A minibinder against a CRM domain-containing protein

The starting design is a helical minibinder of 94 residues that sits against a CRM domain-containing protein from the FCB group of bacteria. All structures and binding outcomes described here are computed predictions, not measurements.

Target sequence: MPDRLTASQRAHLRSLAHDQDPLIHVGKEGLTEAVEQAIAEAFNTRELVTIRVLDNAPRDVRDLAEAVAGALDDVRVVETRGGTALLYRPHPDDPEITLPEAATN

Starting binder sequence: HFLSPEERAEKIKELVEKAIETEDASEVQEFMREQLKYKKTPQDAEQLVFEVLREIYSALEELKKEDPEKYEKILKLIKEAVYRALREWLEENQ

The binder's third helix supplies most of the interface. Its Phe50 rests on target Leu23, Ile24, Glu41, Ala42 and Arg46, while its Arg54 and Tyr57 lie along the target helix around Ala34. Binder Gln47 hydrogen-bonds to target His25, and binder Glu46 and Lys64 form salt bridges with target Arg46 and Glu33, respectively. From the fourth helix, Lys79 and Tyr83 reach target Glu41.

Each round makes one replacement in the parent, meaning the best binder so far, and is judged against it.

1. Glu61 to Phe replaces a third-helix residue that only grazes target Ala34. With Phe introduced, the predicted affinity for the target falls. The variant cannot be placed with confidence, so no contacts explain the loss.

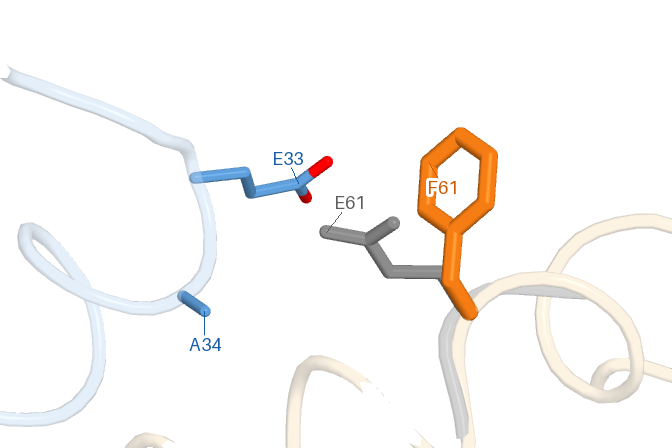
Glu61 to Phe overlaid on the parent's pose, with the old side chain gray, the new one orange, and target Glu33 and Ala34 blue. The close-ups each come from a single predicted structure, whose polar contacts are dashed; some don't hold up in repeat predictions, and the text doesn't count them.

2. Tyr57 to Phe removes the hydroxyl from a side chain that lies on target Ala34, Gln37 and Ala38 and hydrogen-bonds to Glu41. The short version: far better predicted binding, and this variant becomes the parent. Phe57 keeps the packing and now rests against Glu41. Burying a hydroxyl beside this alanine-rich surface may cost more than its hydrogen bond repays.

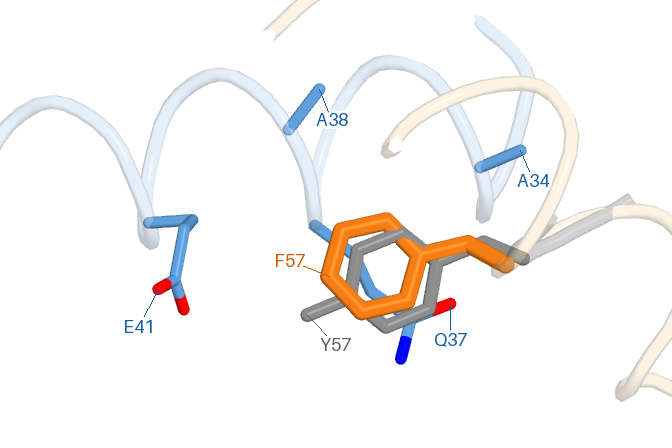
Tyr57 to Phe, with target Ala34, Gln37, Ala38 and Glu41.

3. Phe57 to Val puts a short, branched side chain in place of the ring covering target Ala34, Gln37, Ala38 and Glu41. The variant is predicted to bind far worse. No reliable pose emerges; valine is nonpolar but may be too short to span this patch.

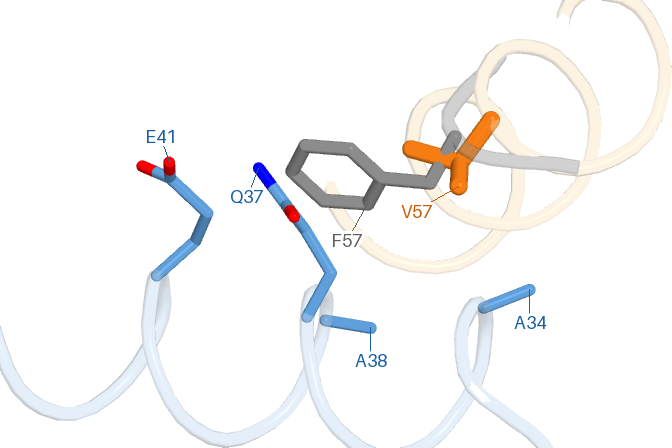
Phe57 to Val, with target Ala34, Gln37, Ala38 and Glu41.

4. Phe50 to Leu changes the ring that, in this parent, contacts target Leu23, Glu41 and Ala42. With Leu introduced, computed affinity drops sharply. Leu50 touches the same residues plus Ile24. Binder Gln43 gains a hydrogen bond to the backbone of target Asp21, and binder Leu53 settles against Glu41. Meanwhile, binder Tyr71 loses its hydrogen bond to target Gln37, and binder Lys79 its packing against Glu41. These mixed shifts do not clearly explain the drop, though a flat ring may fill the site better.

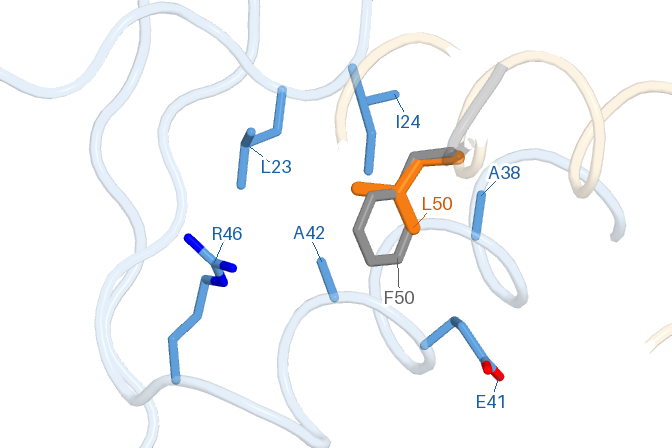
Phe50 to Leu, with target Leu23, Ile24, Glu41 and Ala42.

5. Tyr83 to Phe alters a fourth-helix residue that both leans on and hydrogen-bonds to target Glu41. In short, binding is expected to be much worse. The ring still touches Glu41, but the hydrogen bond is gone. This hydroxyl, unlike that of Tyr57, appears to be an important partner for the carboxylate.

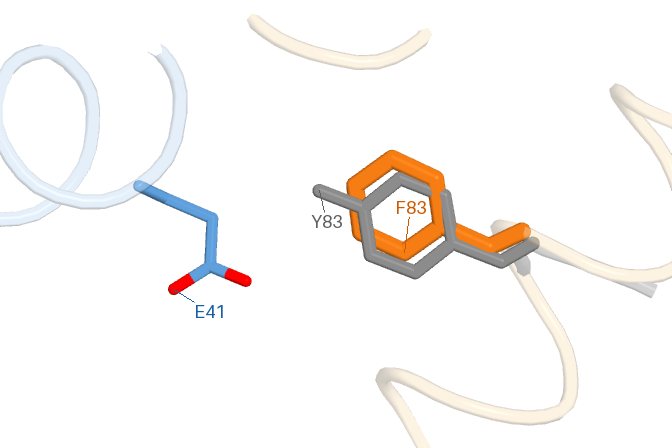
Tyr83 to Phe, with target Glu41.

6. Glu46 to Tyr exchanges the salt-bridge partner of target Arg46 for a large aromatic residue. This variant is predicted to bind much more weakly. Its placement is uncertain, but the ring may be too bulky to sit beside the target's loops.

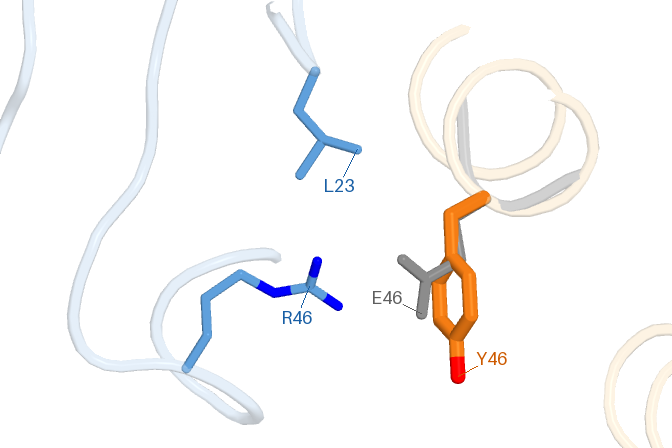
Glu46 to Tyr overlaid on the parent's pose, with target Leu23 and Arg46.

7. Phe57 to Ser puts a small polar group where the ring meets target Ala34, Gln37, Ala38 and Glu41. With Ser in place, predicted affinity falls steeply. No dependable pose is found, and serine presumably leaves the target's alanines uncovered.

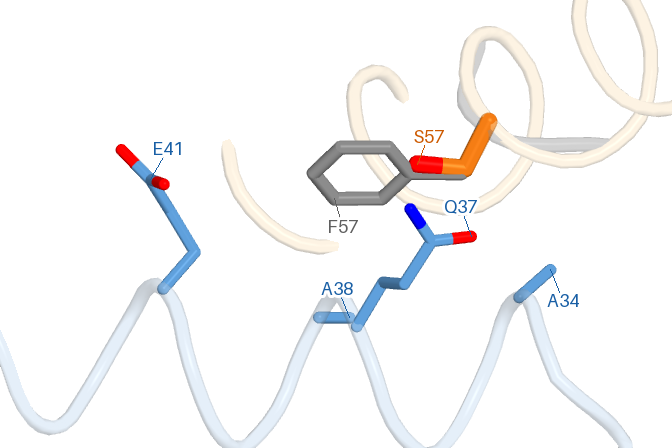
Phe57 to Ser overlaid on the parent's pose, with target Ala34, Gln37, Ala38 and Glu41.

8. Phe50 to Asn trades the ring lying against target Leu23, Glu41 and Ala42 for a small amide. The short version: far worse computed binding. The modelled complex is unreliable, but a polar amide is plausibly a poor match for leucine and alanine.

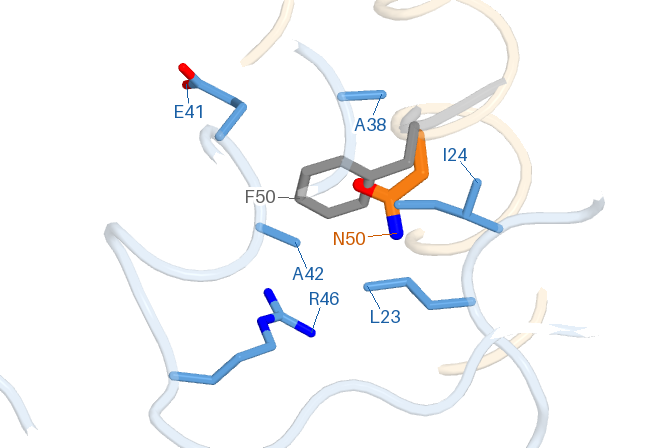
Phe50 to Asn overlaid on the parent's pose, with target Leu23, Ile24, Glu41 and Ala42.

9. Lys64 to Glu reverses the charge of the residue paired with target Glu33. The variant is expected to bind far worse. Glu64 sits close to Glu33, so repulsion between the acids probably takes the place of the salt bridge.

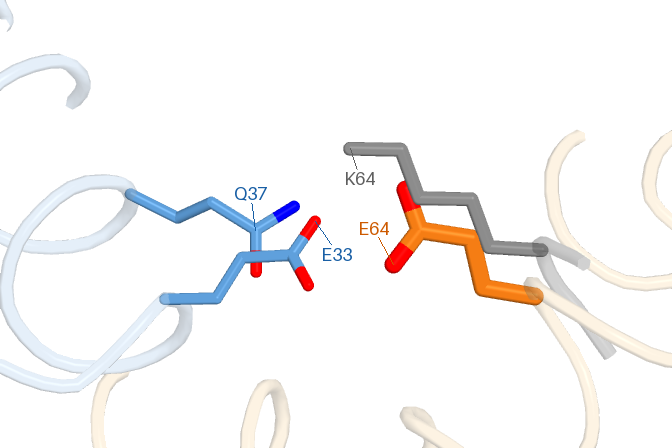
Lys64 to Glu, with target Glu33 and Gln37.

10. Leu53 to Lys adds a charge at a third-helix position that just brushes target Glu41. With Lys introduced, modelled affinity falls a long way. There is no trustworthy pose to inspect. Despite the nearby acid, lysine may disturb the nonpolar face between binder Phe50 and Phe57.

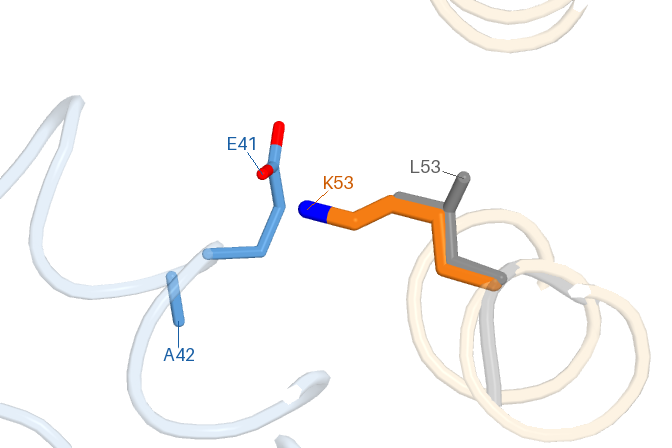
Leu53 to Lys overlaid on the parent's pose, with target Glu41 and Ala42.

11. Phe50 to Met substitutes a flexible nonpolar chain for the ring on target Leu23, Glu41 and Ala42. In brief, predicted binding is far weaker. The binder adopts a different pose, with Met50 against target Ala67 and Gly70. This suggests that the original site depends on the ring's shape as well as its hydrophobicity.

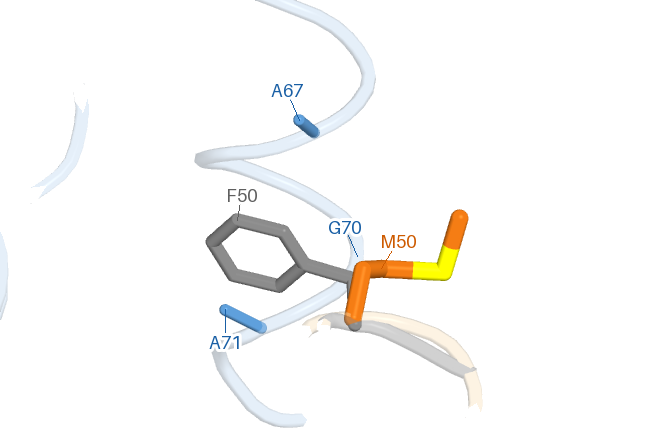
Phe50 to Met, with the parent overlaid on the variant's pose beside target Ala67, Gly70 and Ala71.

12. Phe57 to Ala leaves a methyl group where the ring spans target Ala34, Gln37, Ala38 and Glu41. The variant is expected to bind much worse. It has no well-defined pose. Since alanine suits helices, lost packing is a likelier cause than a weakened binder helix.

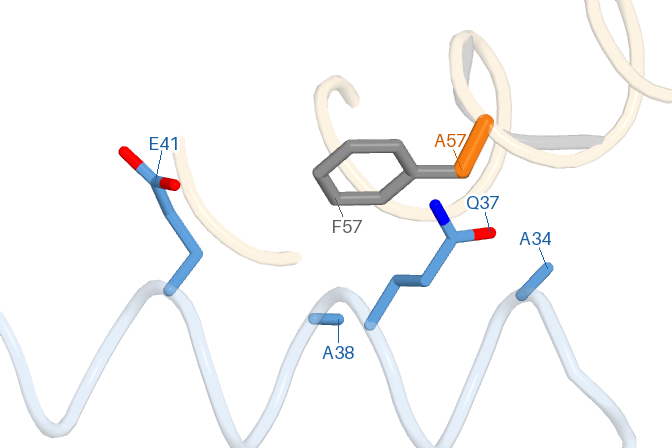
Phe57 to Ala overlaid on the parent's pose, with target Ala34, Gln37, Ala38 and Glu41.

13. Gln43 to His changes a residue early in the third helix that lightly touches target Asp19 and Asp21. With His introduced, predicted affinity holds about steady, and the parent keeps Gln43. His43 lies against target Asp21 and Leu23 and hydrogen-bonds to the Pro22 backbone. Binder Gln47 also bonds to that backbone, and binder Phe50 reaches target Ile24. The added contacts bring no evident gain, perhaps because they displace equally good ones with water.

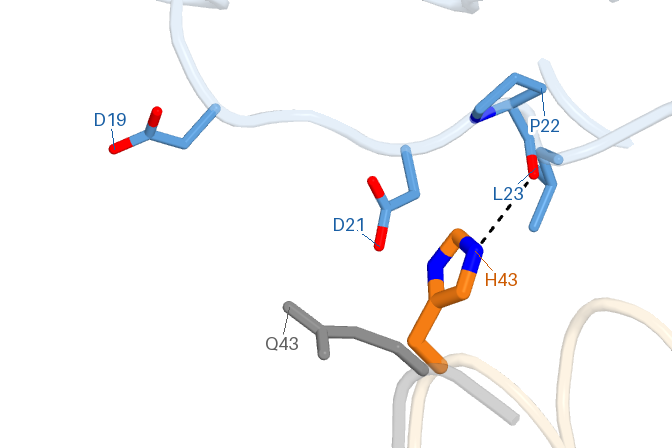
Gln43 to His, with target Asp19, Asp21, Pro22 and Leu23.

14. Phe57 to Arg swaps the ring on target Ala34, Gln37, Ala38 and Glu41 for a long, positive side chain. The short version: much worse predicted binding. No convincing pose results. Arginine could in principle pair with Glu41, but its charge probably suits the neighbouring alanines poorly.

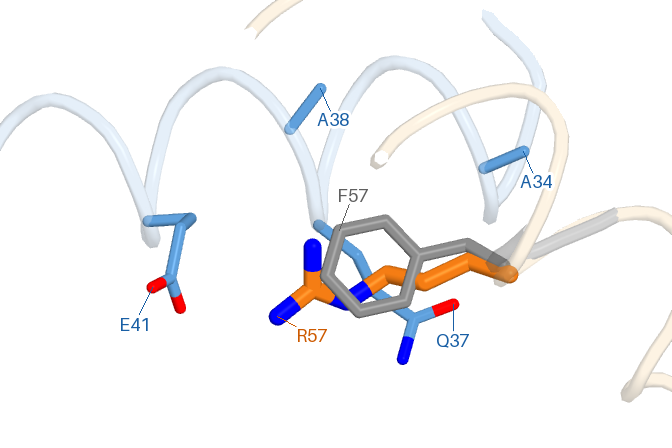
Phe57 to Arg overlaid on the parent's pose, with target Ala34, Gln37, Ala38 and Glu41.

15. Arg54 to Ile replaces a charged side chain resting on target Ala34 and Val35. The variant is predicted to bind better, and it becomes the parent. Ile54 sits against target Val35 and Ala38, while binder Glu46 gains contact with target Leu23, and binder Phe50 with target Ile24. A compact hydrophobic residue seems to fit this nonpolar surface more snugly.

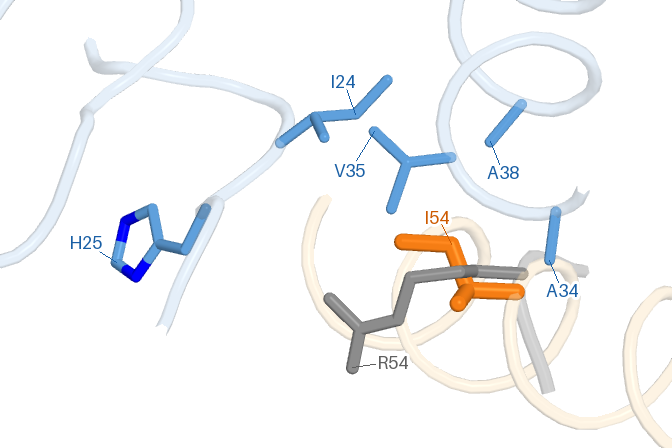
Arg54 to Ile, with target Ile24, His25, Ala34, Val35 and Ala38.

16. Glu46 to Asn shortens and neutralises a residue that touches target Leu23 and pairs with Arg46. With Asn introduced, computed affinity is about unchanged, so Glu46 stays. Asn46 hardly reaches either target residue. The salt bridge therefore looks dispensable, which points to bulk as the trouble with tyrosine in round 6.

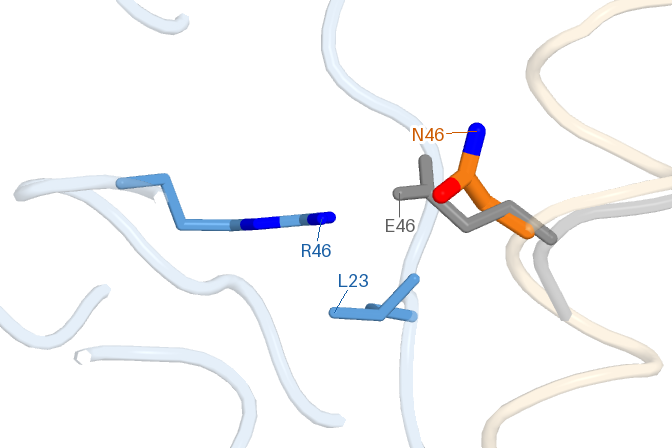
Glu46 to Asn, with target Leu23 and Arg46.

The best design of the series carries Tyr57 to Phe and Arg54 to Ile. It is predicted to bind far better than the start, with a confidently modelled interface.

Final binder sequence: HFLSPEERAEKIKELVEKAIETEDASEVQEFMREQLKYKKTPQDAEQLVFEVLIEIFSALEELKKEDPEKYEKILKLIKEAVYRALREWLEENQ

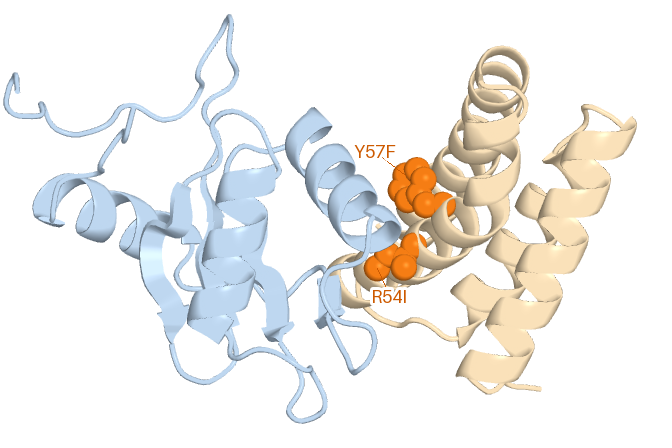
The whole final complex, with the target pale blue, the binder pale orange, and side chains that differ from the start as orange spheres.

Against this target, the predictions favor a nonpolar stripe along the binder's third helix: Phe50 on target Leu23, Ile24, Glu41 and Ala42, Ile54 on Val35 and Ala38, and Phe57 on Ala34, Gln37 and Ala38. Phenylalanine outranks every alternative tried at 50 and 57. Around the stripe, the predictions favor partners for the target's acids, namely the Tyr83 hydroxyl for Glu41 and a positive Lys64 for Glu33. Binder Gln47, Tyr71 and Lys79 add polar contacts that no replacement tests, while position 43 tolerates His and 46 tolerates Asn. The predictions argue against smaller, flexible or polar substitutes for the two phenylalanines, as well as lysine at 53, an acid at 64, and bulky rings at 46 or 61.